User: The target is a PsbP C-terminal domain-containing protein from Chlorella: MLPSQTRPDALPPFFQGFAFDYPGGGSWVVAFDRSGSTGNGAVVVVGDFRKLVTVSVFRTETVPEAVRQAGLTEESGYDICVEPQRTERGTMRFSLLRSELVGAYEYEFNIESCAGEVEEGLGGKLSCLNAFGGTIPTAPRRVIGRCVLVNGTAYSLTASSPEERWEEVGPLLRAVVATFRK

The starting design is a 72-residue minibinder: QDDDDDDEEEQIEIIMKSLKDFIRDVVDGGDERAIKKVFQQIKIVLLEIRVDKPLVKLFLSILKRRLKRKRR

Where does it sit?

Expert: Its first two helices lie across target strands bearing Val29, Ala31, Phe32, Leu52 and Arg141, beside helical Phe49 and Arg50 and loops holding Ala115 and Pro137. All structures and outcomes here are model predictions, and experiments might show otherwise.

User: Round one tries E8D/L19E in helix 1. Glu8 has no steady contact, and Leu19 rests on target Phe49. What happens?

Expert: Predicted binding is sharply reduced, and no reliable pose emerges. A carboxylate against an aromatic ring is probably costly, though neither change is tested alone. The starting design remains the template, the best so far.

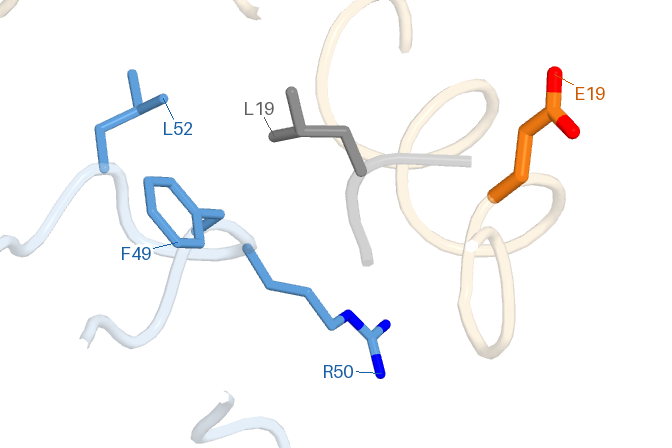
L19E overlaid on the earlier pose near target Phe49, Arg50 and Leu52, with the old side chain gray, the new orange and target residues blue. The close-ups each come from a single predicted structure, whose polar contacts are dashed; the description keeps to bonds found in a majority of the models.

User: What about V45I/E48N in helix 2? Val45 touches target Phe49, while Glu48 grazes target Thr54, Phe58, Arg141 and Ser160.

Expert: It ranks higher and becomes the template. Ile45 reaches target Leu52, Thr54 and Arg141, while Asn48 only brushes Phe58. The extra methyl may fill spare room, although Asn48 could also contribute.

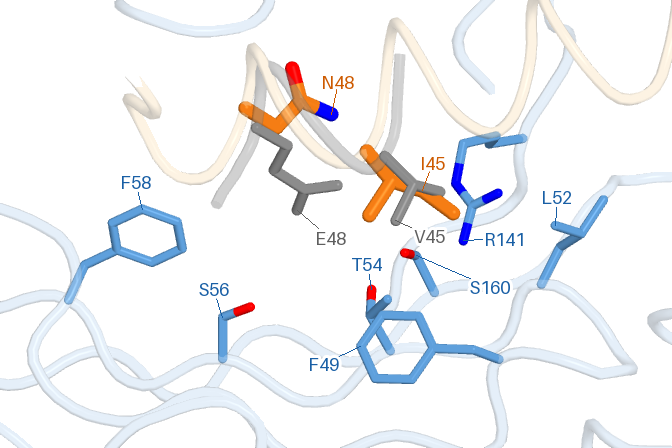
V45I/E48N with target Phe49, Leu52, Thr54, Phe58 and Arg141.

User: And F22L/L47R? Phe22 lies against target Arg50 and Leu52, and Leu47 hardly reaches target Ala115.

Expert: Predicted binding is improved, so both carry forward. Leu22 keeps the same partners, and Arg47 hydrogen-bonds to the backbone of target Arg89. That bond may outweigh the proximity of two positive charges. Binder Ile14 and Asp21 also settle against target Val29 and Arg50, respectively.

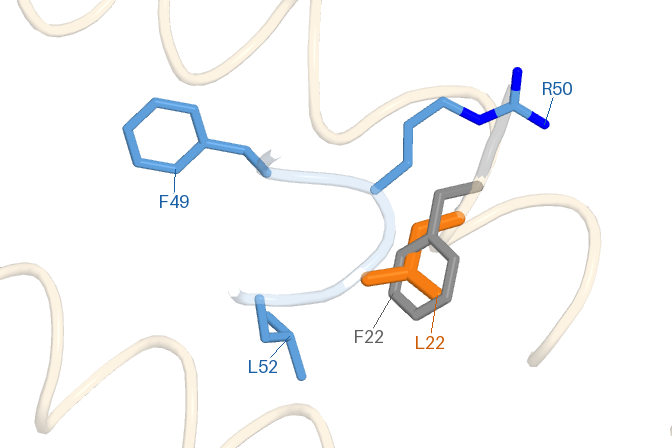
F22L with target Phe49, Arg50 and Leu52.

User: Next is I15V/S18H/D21E. Ile15 contacts target Ala31 and Phe49, Ser18 now meets Phe49 too, and Asp21 forms a salt bridge with target Arg50.

Expert: This is superior by the score and becomes the template. Val15 and Glu21 preserve their contacts, while His18 lies against target Ser27 and Arg50. Its ring plausibly covers more surface than serine, but the credit can't be divided.

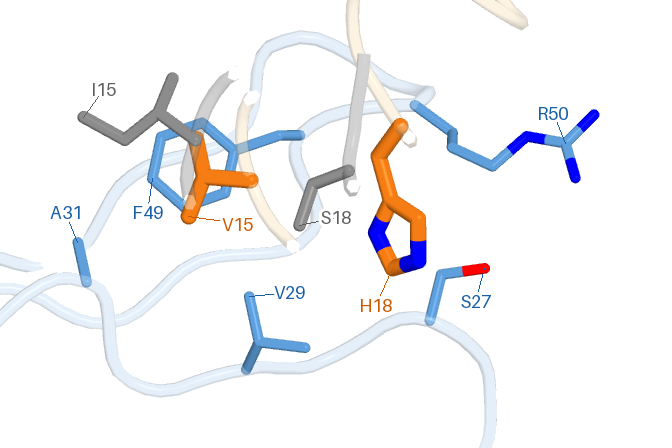
S18H/I15V with target Ser27, Val29, Ala31, Phe49 and Arg50.

User: How does Q11Y/L22E/R50A/K68W fare? Gln11 skims target Val30, Ala31 and Phe32, and Leu22 touches target Arg50 and Leu52. The binder's own Arg50 and Lys68 have no steady partners.

Expert: It ranks far lower, with no dependable pose, and is dropped. Glu22 puts charge beside target Leu52, where nonpolar residues have served, but any of the four could be responsible.

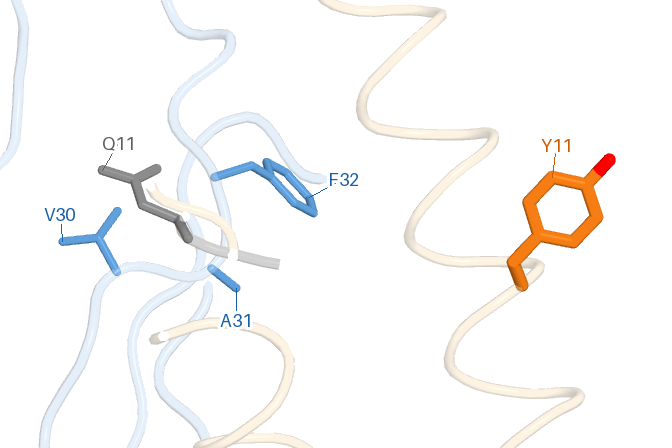
Q11Y overlaid on the earlier pose near target Val30, Ala31 and Phe32.

User: K36A/Q40A shortens two helix 2 residues that lean on target Pro137. Does that matter?

Expert: Predicted binding is essentially unchanged, and the template stays. Ala36 still touches the proline, while Ala40 barely reaches it. Neither long side chain seems essential.

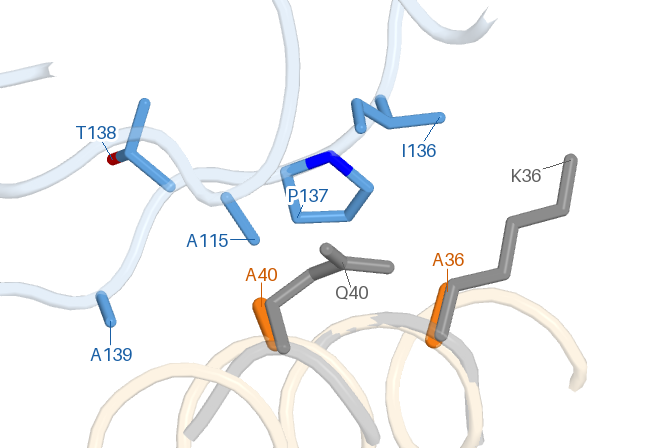
Q40A/K36A with target Ile136, Pro137, Thr138 and Ala139.

User: What of K43Q/R47K? Lys43 rests on target Ala115, and Arg47 bonds to the backbone of target Arg89.

Expert: The pair ranks about level and isn't adopted. Gln43 keeps its contact, and Lys47 keeps the backbone bond while adding a salt bridge to target Glu88. Competition from water may explain why that bridge brings no evident gain.

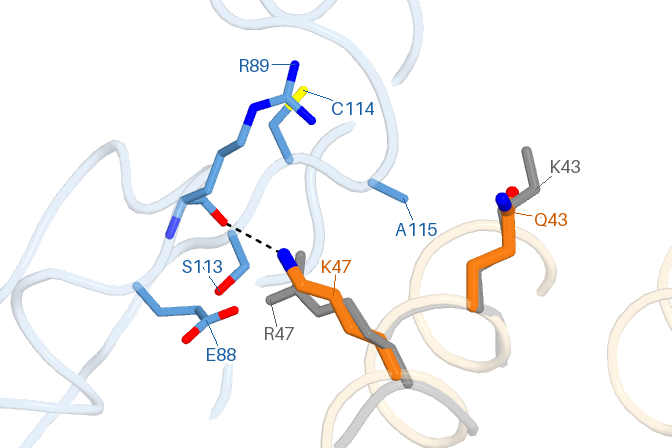
R47K/K43Q with target Glu88, Arg89 and Ala115.

User: Now V15Q/E21Y/Q40M/I45L. On the target, Val15 touches Ala31 and Phe49, Glu21 pairs with Arg50, Gln40 meets Pro137, and Ile45 contacts Phe49, Leu52, Thr54 and Arg141.

Expert: The set is computed to be strongly unfavorable and yields no trustworthy pose. It puts a polar group on a nonpolar patch, removes a salt bridge and alters the branching at 45, any of which might hurt. The template stands.

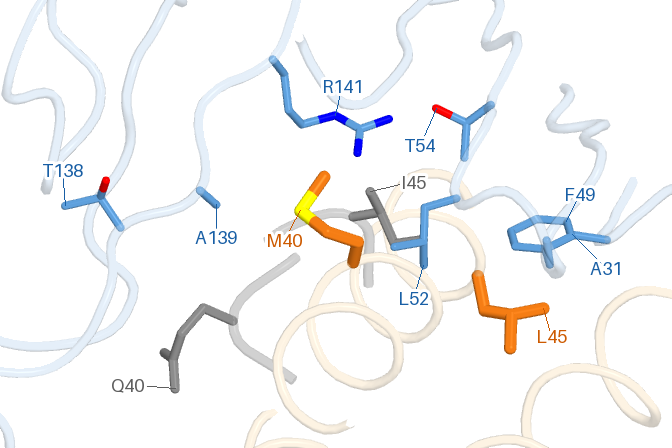
Q40M/I45L overlaid on the earlier pose near target Phe49, Leu52, Thr54 and Ala139.

User: And I12L/L19F/D25E/L58S? Ile12 grazes target Ala31, Leu19 sits on target Phe49, Asp25 pairs with target Arg50, and Leu58 in helix 3 has no steady contact.

Expert: Predicted binding is improved, making this the template. Phe19 stays on target Phe49, Glu25 retains the salt bridge, Leu12 remains marginal and Ser58 stays clear. Packing between the two aromatic rings is a plausible cause, though the partners hardly differ and no change is isolated.

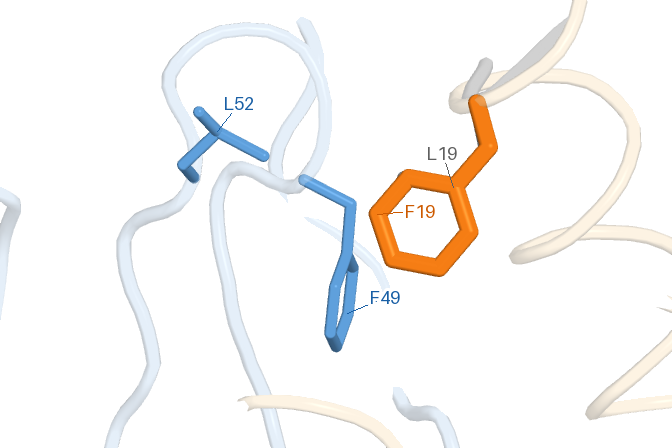
L19F with target Phe49 and Leu52.

User: Then V15L/Q40E/I45F/R50L? Val15 and Ile45 flank target Phe49, Gln40 touches target Ile136 and Pro137, and binder Arg50, in a loop, skims target Arg34, Ala42 and Glu88.

Expert: It is far inferior by the score, lacks a credible pose and is discarded. Leu15 and Phe45 are still hydrophobic, so shape or crowding may be the trouble, but the other two changes could matter too.

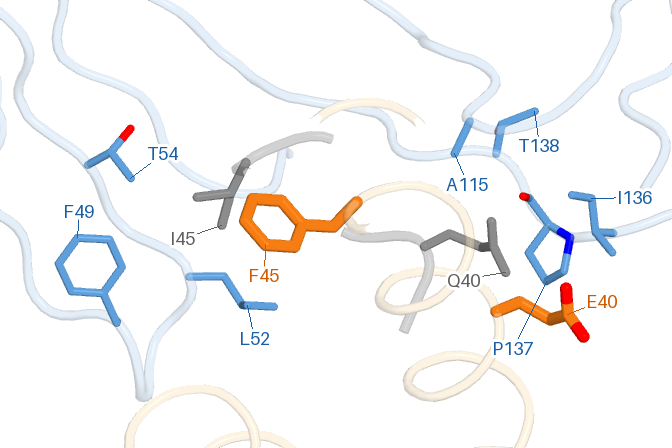
I45F/Q40E overlaid on the earlier pose near target Phe49, Leu52, Ile136 and Pro137.

User: What does L12I/K37Y/K43Y do? Leu12 brushes target Ala31 and Phe32, Lys37 lies on target Pro137, and Lys43 on target Ala115.

Expert: It ranks lower, so the template holds. Tyr37 adds contacts with target Pro140 and Glu164, including a hydrogen bond to the latter, and Tyr43 keeps Ala115. Binder Glu8 loses a contact it had acquired with target Phe32, but the contacts don't clearly explain the decline.

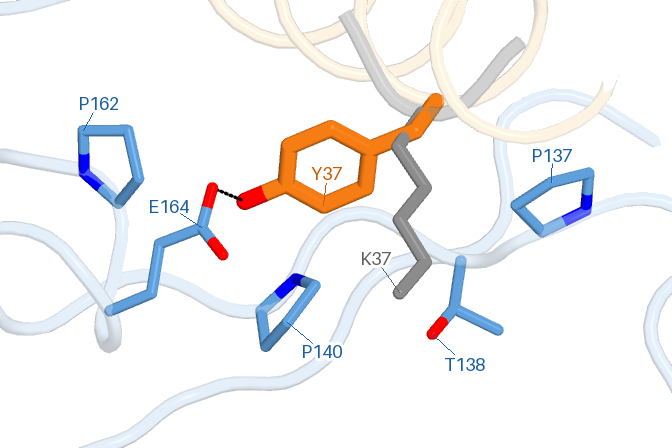
K37Y with target Pro137, Pro140 and Glu164.

User: How about K37E/I45T? Lys37 touches target Pro137, and Ile45 spans target Phe49, Leu52, Thr54 and Arg141.

Expert: Predicted binding is greatly reduced, and the pair is rejected. Glu37 still meets the proline, but Thr45 keeps only Phe49. Binder Gln41 also shifts, trading its backbone hydrogen bond from target Pro140 to Ala139. A smaller, polar residue probably fills the space at 45 poorly, though the charge reversal may contribute.

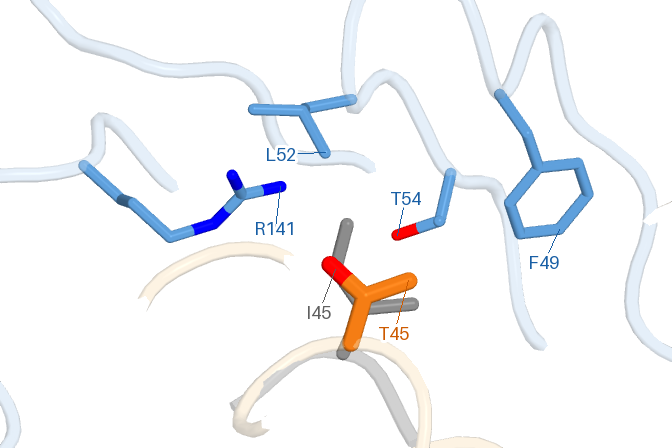
I45T with target Phe49, Leu52, Thr54 and Arg141.

User: Consider E8H/Q41S/I44N. Glu8 touches target Phe32 and pairs with Arg34. Gln41 nestles among target Leu52, Ala139 and Pro162, hydrogen-bonding to Arg141 and the Pro140 backbone. Ile44 covers target Ser113, Ala115 and Ala139.

Expert: This ranks much lower, without a reliable pose, and isn't kept. Serine is probably too short for glutamine's bonds, asparagine gives up nonpolar packing, and histidine lacks the negative charge. Their separate costs are unknown.

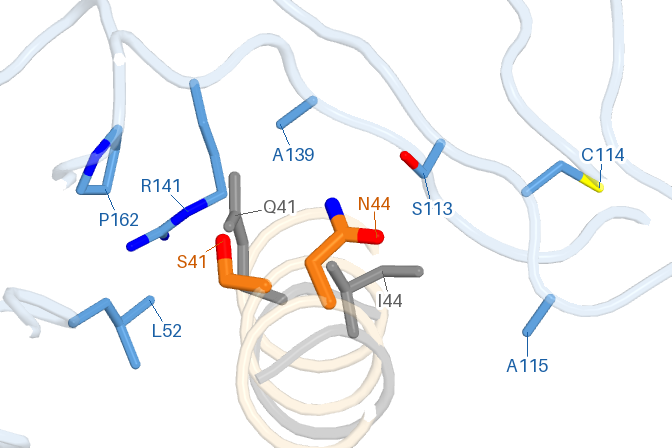
Q41S/I44N overlaid on the earlier pose near target Leu52, Ala115, Ala139 and Arg141.

User: And L12S/R50T? Leu12 only grazes target Ala31 and Phe32, and binder Arg50 only grazes target Arg34, Ala42 and Glu88.

Expert: The pair is computed to be unfavorable, leaving the template in place. Neither new residue holds a steady contact, and binder Glu8 slips off target Phe32. These fringe residues may help position their neighbors.

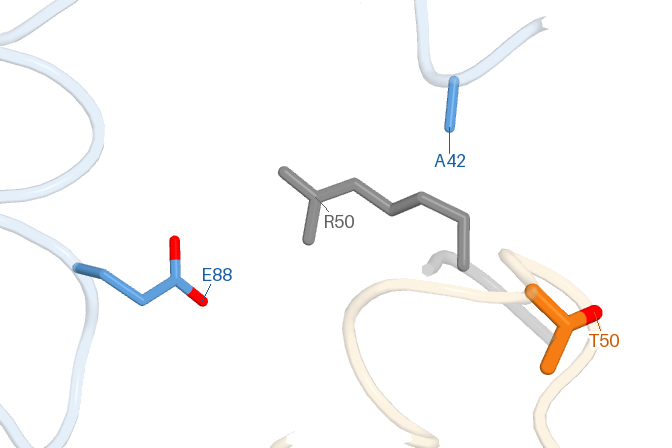
R50T with target Ala42 and Glu88.

User: What about H18F/K37E/Q41E/R50G? His18 touches target Ser27, Val29 and Arg50, Lys37 meets target Pro137, Gln41 bonds to target Pro140 and Arg141, and binder Arg50 skims target Arg34, Ala42 and Glu88.

Expert: It is inferior by the score and is set aside. Phe18 keeps the same partners, and Gly50 barely reaches target Arg34. Glu41 gains a salt bridge to target Arg141 but loses the backbone bond, as expected without an amide donor. That loss, or repulsion between Glu37 and target Glu164, may explain the drop.

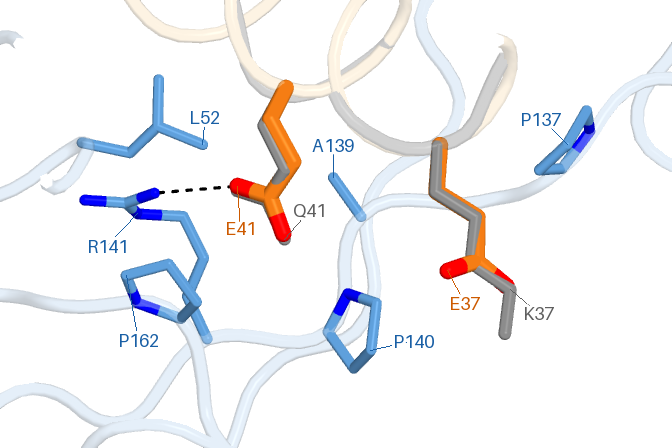
Q41E/K37E with target Leu52, Pro137, Pro140 and Arg141.

User: Which design comes out best, and what does this target want?

Expert: The template from round nine ranks far higher than the start and has a confidently predicted interface. It carries I12L/I15V/S18H/L19F/D21E/F22L/D25E/V45I/L47R/E48N/L58S: QDDDDDDEEEQLEIVMKHFKELIREVVDGGDERAIKKVFQQIKIILRNIRVDKPLVKSFLSILKRRLKRKRR

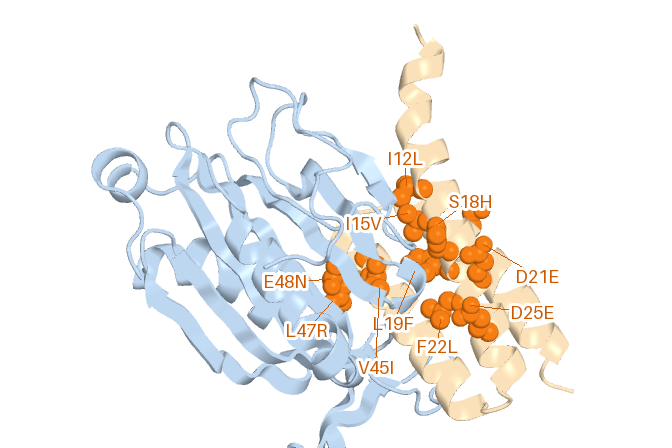
The final complex, with the target pale blue, the binder pale orange and side chains differing from the start as orange spheres.

The predictions favor a nonpolar center around target Phe49 and Leu52, supplied by binder Val15, Phe19, Leu22 and Ile45, with Ile44 covering target Ala115 and Ala139. Binder position 41 appears to need an amide that can bond to both the target's Pro140 backbone and Arg141.

Around that center, they favor His18 and acidic residues at 21 and 25 facing target Arg50, Glu8 near target Arg34, and arginine or lysine at 47 reaching the backbone of target Arg89. Binder positions 36 and 40 tolerate alanine, and 43 tolerates glutamine.

Since every change comes in a group, the warnings are inferences. The predictions argue against charge at binder positions 19 and 22, polar residues at 15, 44 and 45, leucine at 15 or 45, phenylalanine at 45, and an acid at 37. Extra contacts at the rim do not by themselves improve predicted binding.